Biochemist: What surface does this nanobody cover on its target, a putative nucleotidyltransferase from Clostridiaceae?

Structural biologist: A helical patch mixing hydrophobic, polar and charged side chains. The structures and every shift in binding are computed, with no measurement to confirm them.

Biochemist: I'll number each chain sequentially, without an antibody scheme.

The target is: MQDYVLNEIKEIAIKYEVEKVVLFGSRARGDHSETSDYDIAIFEKDLSLISKTLLCSDIEEIHTLKKIDVVFVNKDLNDKVMENIKNEGVVIYEQARNQTD

The starting nanobody is: QVQLVESGGGLVQAGGSLRLSCAASGYISSINYMGWYRQAPGKERELVAGISLRRGRTYYADSVKGRFTISRDNAKNTVYLQMNSLKPEDTAVYYCAAWRRLSPDPAYWGQGTQVTVSS

Predicted starting complex, target first:
């Protein structure tokens, strides 16, 4: 992966042990401009509120002028956003699964 | 490499207020988040409030929301916990903690300051 911002997000995801990180929106479709936002979906199971807060804080400190929009995937997530994630999302990080699920 | 020194604890009547301070010294550039834990006798240490050092993003435990306020004075490298409407249940040793970037657990701890709330 050659995108600096995505590499930094992957490093953060590893440290907080999130399950999966998906890039969606225009950068995932490939129709973005250089100034387009990063749209990031985070899948996690048991992250505490403080861990989510620390994760967001570390993302905000990534050395970029581009906006990074983070959503945590849960039952209250907007249906349109979920469709975008499902239809166009690119997985940039995913934990190895233990055994068969 | 980072030292944390708490102050401001003491005895206060229920309904009263206290302000805790935590002064950070040493290699301050290595930390990006500070907060307050508390531990009552016979209980596990719990995080009650936290603040990010660059942008001021805050965290509060449900048990203290609306009563406690965390803030930072950048010029003094000091974090404050304003505790209002104190209850006997808030009685605990309060510990300052600091996190390094990319770490979900605190790297540095203060010695603790006692807060006692009498009925």
């Amino acid at each position: 992966m050659q995108d600096y911002v995505l590499n930094e997000i992957k490093e953060i995801a590893i440290k907080y042990e999130v399950e999966k990180v998906v890039l969606f929106g225009s950068r995932a479709r490939g129709d973005h401009s250089e100034t387009s936002d990063y749209d990031i979906a985070i899948f996690e199971k048991d992250l505490s509120l403080i861990s989510k807060t620390l994760l967001c804080s570390d993302i905000e400190e990534i050395h970029t002028l581009k906006k990074i929009d983070v959503v945590f995937v849960n039952k209250d997530l907007n249906d349109k956003v979920m469709e975008n994630i499902k239809n166009e999302g690119v997985v940039i990080y995913e934990q190895a699964r233990n055994q068969t699920d | 490499q980072v030292q944390l020194v708490e102050s401001g604890g003491g005895l206060v009547q229920a309904g009263g207020s206290l302000r805790l301070s935590c002064a950070a010294s040493g290699y301050i550039s290595s930390i990006n988040y500070m907060g307050w834990y508390r531990q009552a006798p016979g209980k596990e240490r719990e995080l009650v409030a936290g603040i990010s050092l660059r942008r001021g993003r805050t965290y509060y435990a449900d048990s203290v929301k609306g009563r406690f306020t965390i803030s930072r004075d950048n010029a003094k490298n000091t974090v404050y916990l304003q505790m209002n409407s104190l209850k006997p249940e808030d009685t605990a040793v309060y510990y300052c903690a600091a996190w390094r970037r990319l770490s979900p657990d605190p790297a540095y701890w203060g010695q603790g300051t006692q807060v006692t709330v009498s009925s």

What does R57D/Y59R do in the nanobody's CDR2?

Structural biologist: Predicted binding is weaker. Neither the start nor this variant settles into a reliable pose, so contacts can't say why. The start remains the running best.

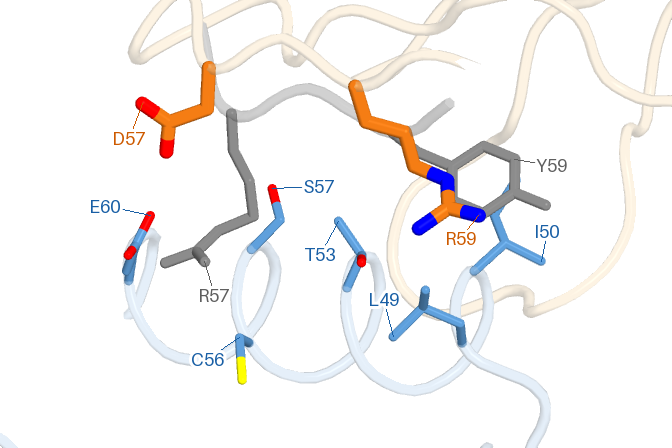
R57D/Y59R near target L49, I50, T53 and E60, with old side chains gray, new ones orange and target residues blue. Here and below, any dashes link polar atoms that lie close in one sampled model; the text follows the consensus of the predictions, so the two can differ.

Biochemist: What about N32F, in CDR1?

Structural biologist: A large predicted gain. A well-defined pose appears, with F32 lying against target S57, D58 and E61. The ring probably gives that polar stretch a broad packing surface that asparagine lacks. This becomes the running best.

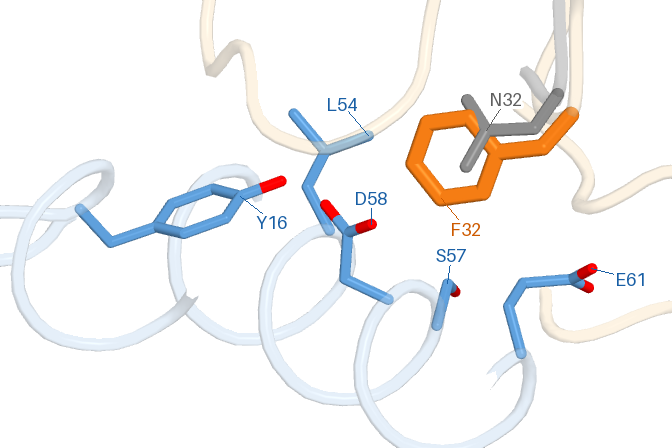
N32F with target S57, D58 and E61.

Biochemist: And F32N/Y33H, both in CDR1?

Structural biologist: Predicted binding is much weaker. N32 only grazes target D58. Y33 rested on target I50, T53 and L54, whereas H33 hydrogen-bonds to target S57. That bond seems a poor trade for the packing of both rings.

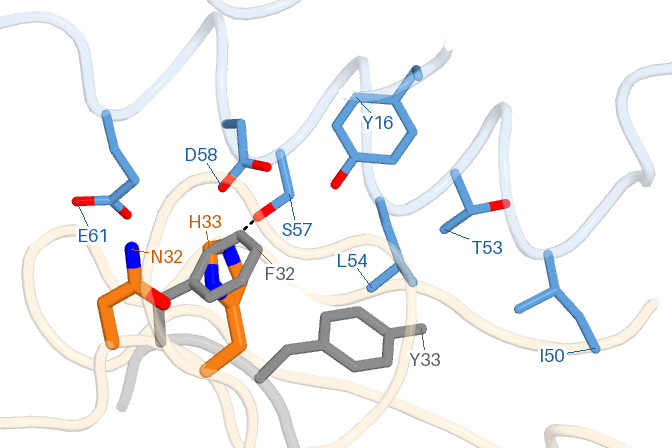
F32N/Y33H with target I50, L54, S57 and D58.

Biochemist: How does L102I fare, in CDR3?

Structural biologist: It is predicted to impair binding severely. L102 packs against target I12 and K15, its backbone hydrogen-bonding to target D58. Isoleucine merely brushes K15, perhaps because branching near the backbone shifts the loop. A new salt bridge from binder R101 to target E8 doesn't compensate.

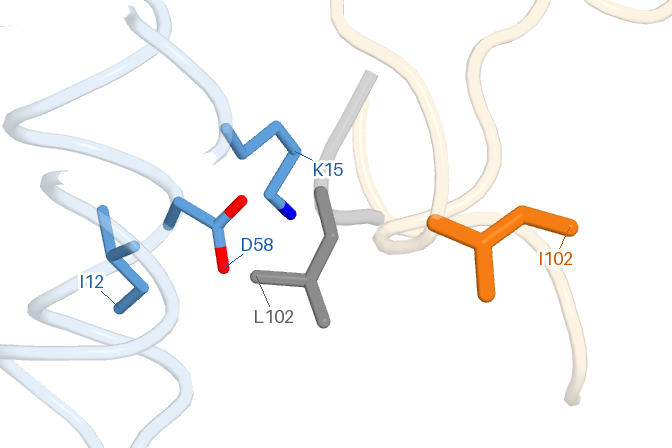
L102I with target I12, K15 and D58.

Biochemist: Staying in CDR3, R101N/L102K?

Structural biologist: The predicted effect is strongly negative, leaving no dependable pose. R101 had a salt bridge and a hydrogen bond with target D58 and packed on target E61. Asparagine lacks that charge and reach, though the lysine replacing L102 may share the blame.

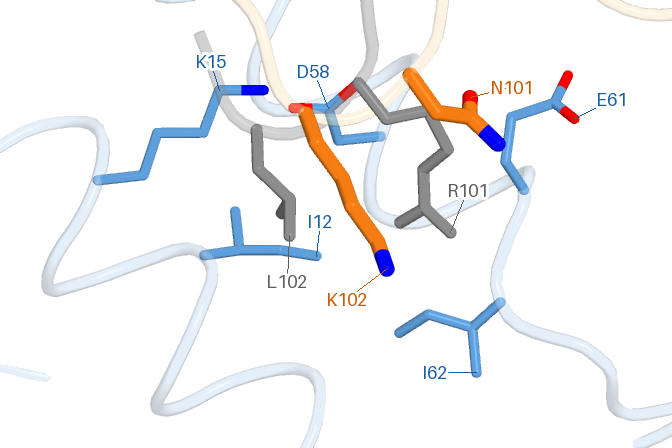
R101N/L102K with target I12, K15, D58 and E61.

Biochemist: What happens with F32N/Y33M?

Structural biologist: A large predicted loss, with the pose now uncertain. Methionine is hydrophobic, like target I50 and L54 beside it, but both CDR1 rings are gone, so I can't judge it separately.

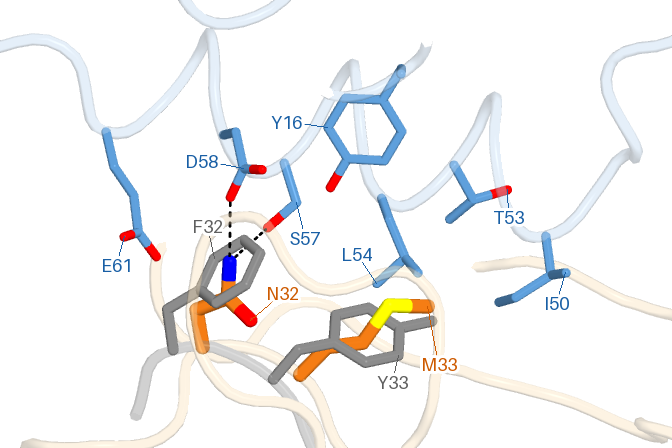
F32N/Y33M with target I50, L54, S57 and D58.

Biochemist: And R55E/R101H, across CDR2 and CDR3?

Structural biologist: It is predicted to destabilize the complex greatly, and no convincing pose remains. R55 lay against target E60, which could repel a glutamate. Histidine, shorter and mostly neutral, is unlikely to replace R101's salt bridge to target D58.

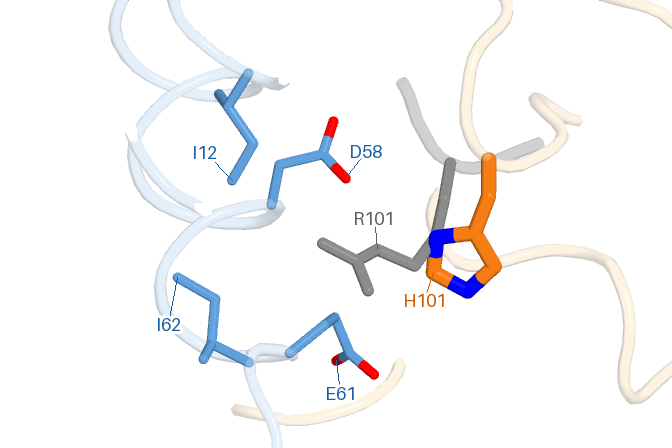
R101H, laid onto the earlier design's pose, with target D58 and E61.

Biochemist: What does Y33G/L102F give?

Structural biologist: Far weaker predicted binding and no trustworthy pose. Glycine removes the ring covering target I50, T53 and L54, while phenylalanine may crowd target I12 and K15. Either could be responsible.

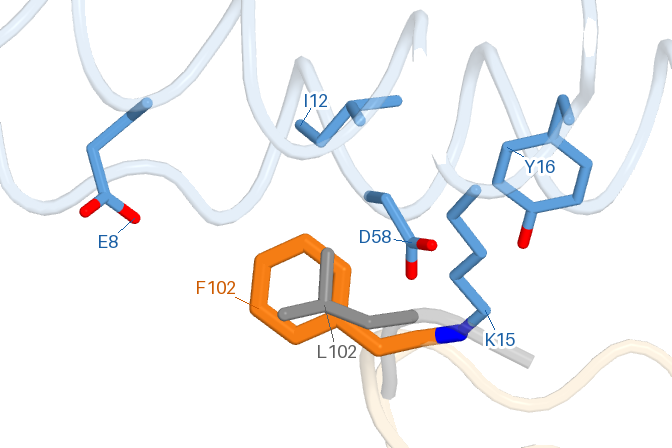
L102F with target I12, K15 and D58.

Biochemist: How about F32K/S52Y, in CDR1 and CDR2?

Structural biologist: The predicted loss is large, and the placement becomes unreliable. Lysine might seem suited to target D58 and E61, but it gives up F32's flat face. S52 only skimmed target S57 and E60, where tyrosine may not fit.

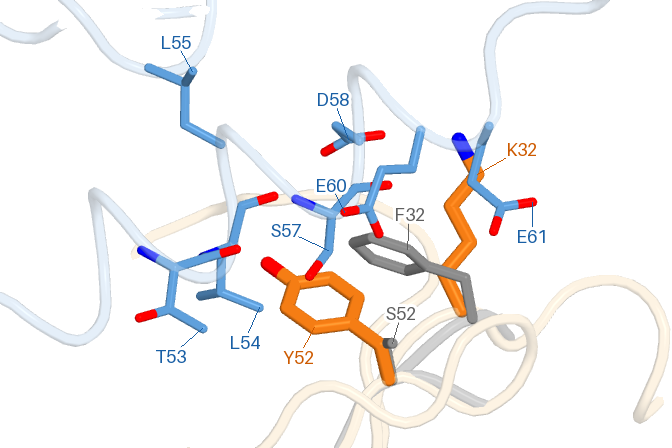
F32K/S52Y, laid onto the earlier design's pose, with target S57, D58, E60 and E61.

Biochemist: This round pairs CDR2 with CDR3: Y59G/L102E.

Structural biologist: Predicted binding is essentially unchanged. Y59's packing on target L49 and I50 gives way to glancing contact, and E102 hardly reaches target K15. Meanwhile binder F32 picks up target L54, binder Y33 shifts from target I50 and T53 to S57, and binder R101's backbone hydrogen-bonds to K15. That rearrangement may offset the losses, so leucine at 102 isn't indispensable. The N32F design stays the running best.

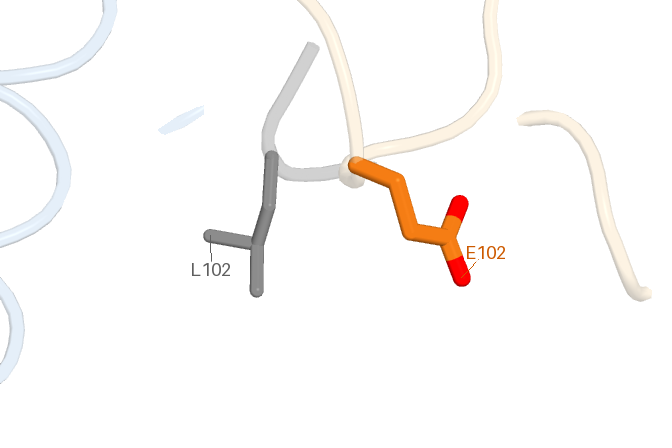
L102E, with the old binder laid onto the new pose and no target residue close enough to draw.

Biochemist: What about Y33F/R55H?

Structural biologist: It is predicted to improve binding. F33 keeps tyrosine's contacts with target I50, T53 and L54, and H55 rests on target E60 as arginine did. Binder R54 even loses a hydrogen bond to E60's backbone, so contacts don't explain the gain. Shedding a hydroxyl beside hydrophobic residues might help, but neither change is isolated. Both join the running best.

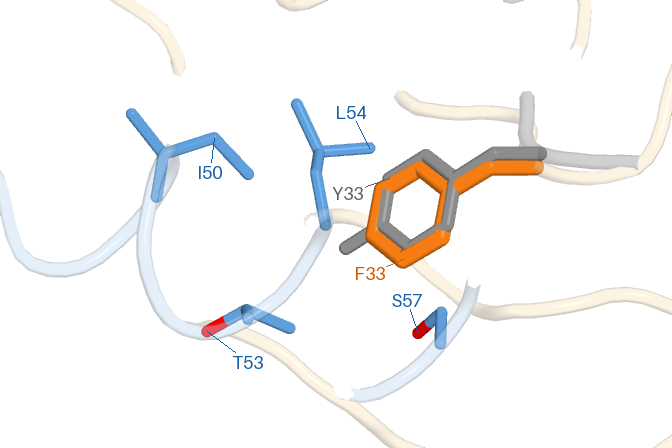
Y33F with target I50, T53 and L54.

Biochemist: And R57S alone, in CDR2?

Structural biologist: The predicted effect is sharply negative, with no credible pose. R57 lies along target T53 and C56 and forms a salt bridge with target E60. Serine presumably fails for want of both length and charge.

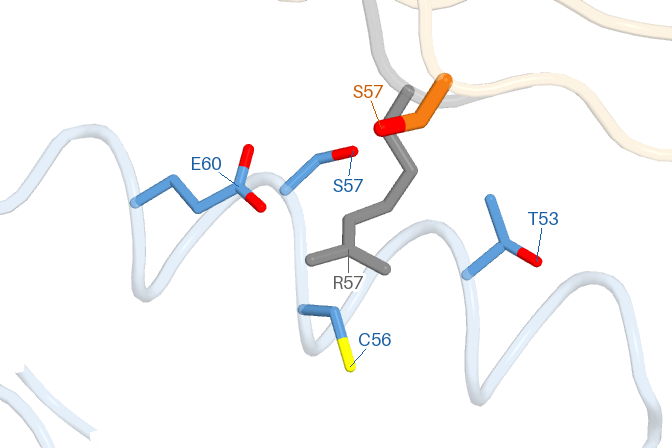
R57S with target T53, C56 and E60.

Biochemist: What does F32Y do?

Structural biologist: Predicted binding is far weaker. Y32 retains target E61 but loses phenylalanine's packing on target S57 and D58, and binder L102 slips from target K15 toward D58. The site may have no room for the hydroxyl.

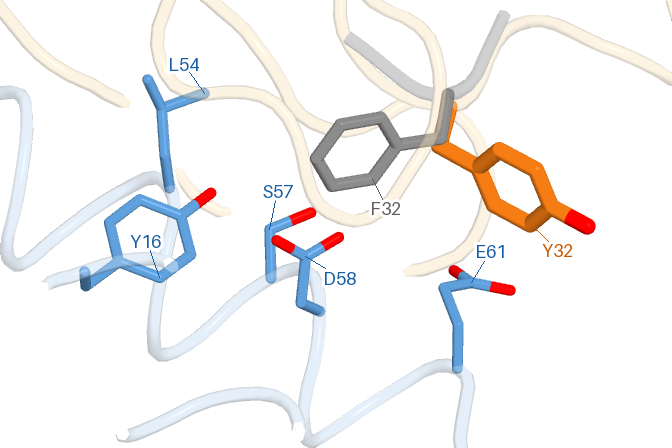
F32Y with target S57, D58 and E61.

Biochemist: Next door, F33T?

Structural biologist: That is predicted to destabilize the complex badly, leaving the pose in doubt. Threonine is probably too small and polar to cover target I50, T53 and L54 as the ring does.

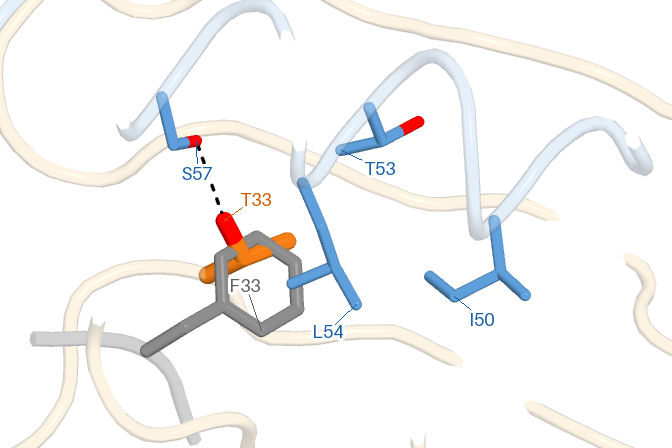
F33T with target I50, T53 and L54.

Biochemist: And F33W/H55N?

Structural biologist: A steep predicted loss, without a reliable pose. Tryptophan may be too bulky for F33's place against target I50, T53 and L54, but asparagine also removes the ring resting on target E60, so the cause is unresolved.

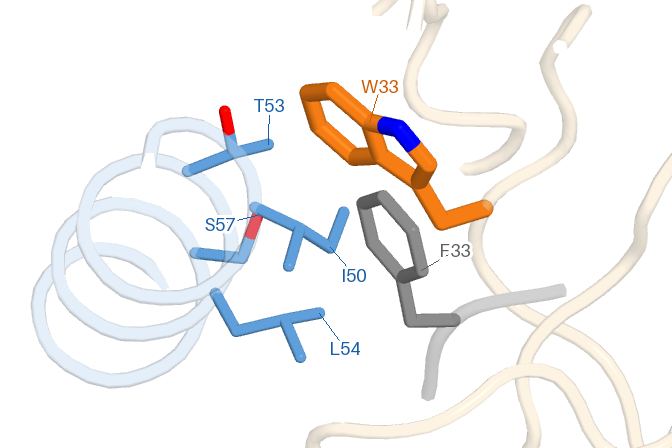
F33W with target I50, T53 and L54.

Biochemist: How does R54H/Y59L fare, in CDR2?

Structural biologist: Predicted binding is stronger. H54 exchanges arginine's salt bridge with target E61 for a hydrogen bond and keeps the packing. L59 covers target L49, I50 and T53, as tyrosine did. Binder H55 gains a hydrogen bond to target E60's backbone and contact with E61, and binder W99 reaches target I50. Smaller side chains may allow a closer fit, though the credit belongs to the pair. This is the new running best.

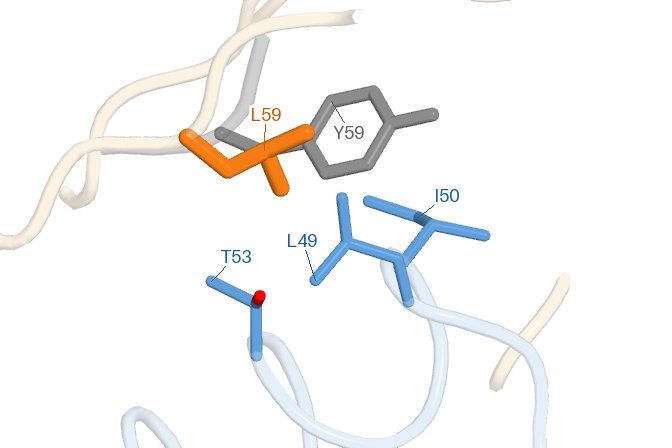
Y59L with target L49, I50 and T53.

Biochemist: And L59V?

Structural biologist: The predicted effect is about neutral. The shorter valine keeps target L49 and T53 but loses I50, while binder F33 gains contact with target S57. This position appears tolerant, and the running best keeps leucine.

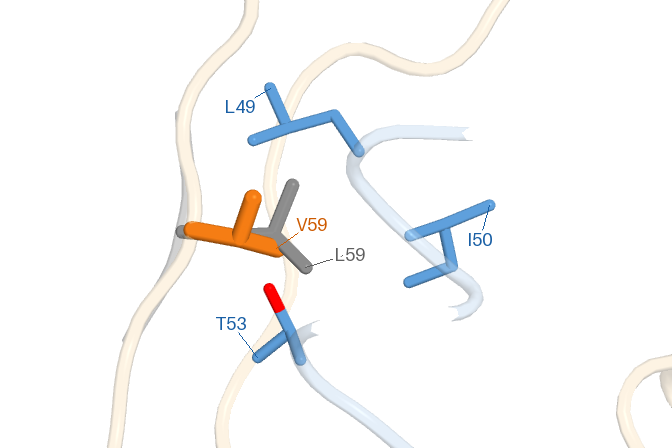
L59V with target L49, I50 and T53.

Biochemist: Which design is best overall?

Structural biologist: The one carrying N32F/Y33F/R54H/R55H/Y59L, with a confidently modelled interface and far stronger predicted binding than the start.

Its sequence is: QVQLVESGGGLVQAGGSLRLSCAASGYISSIFFMGWYRQAPGKERELVAGISLHHGRTLYADSVKGRFTISRDNAKNTVYLQMNSLKPEDTAVYYCAAWRRLSPDPAYWGQGTQVTVSS

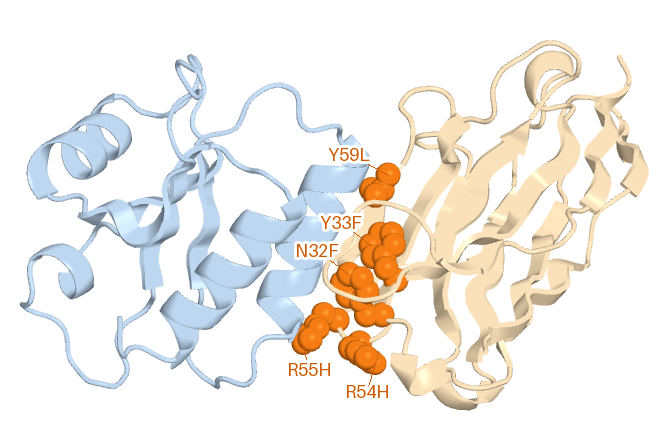
The final complex, with the target pale blue, the binder pale orange and side chains that differ from the start as orange spheres.

Biochemist: So what does this target want from a binder?

Structural biologist: The predictions favor hydrophobic cover for target L49, I50, T53 and L54, supplied by binder F33, L59, W99 and framework L47. Phenylalanine at binder position 32 has the clearest support, spanning target L54, S57, D58 and E61.

For the acidic residues, they favor long, positive side chains, with binder R57 meeting target E60 and binder R101 meeting target D58, although R101 was never changed alone. Histidines at binder 54 and 55 add hydrogen bonds to target E61 and the backbone of E60. Binder L102 and P104 cover target I12, K15 and Y16.

On the binder, the predictions argue against tyrosine or asparagine at 32, threonine at 33, serine at 57 and isoleucine at 102. Position 59 is forgiving, but elsewhere even a close chemical relative can carry a large predicted cost.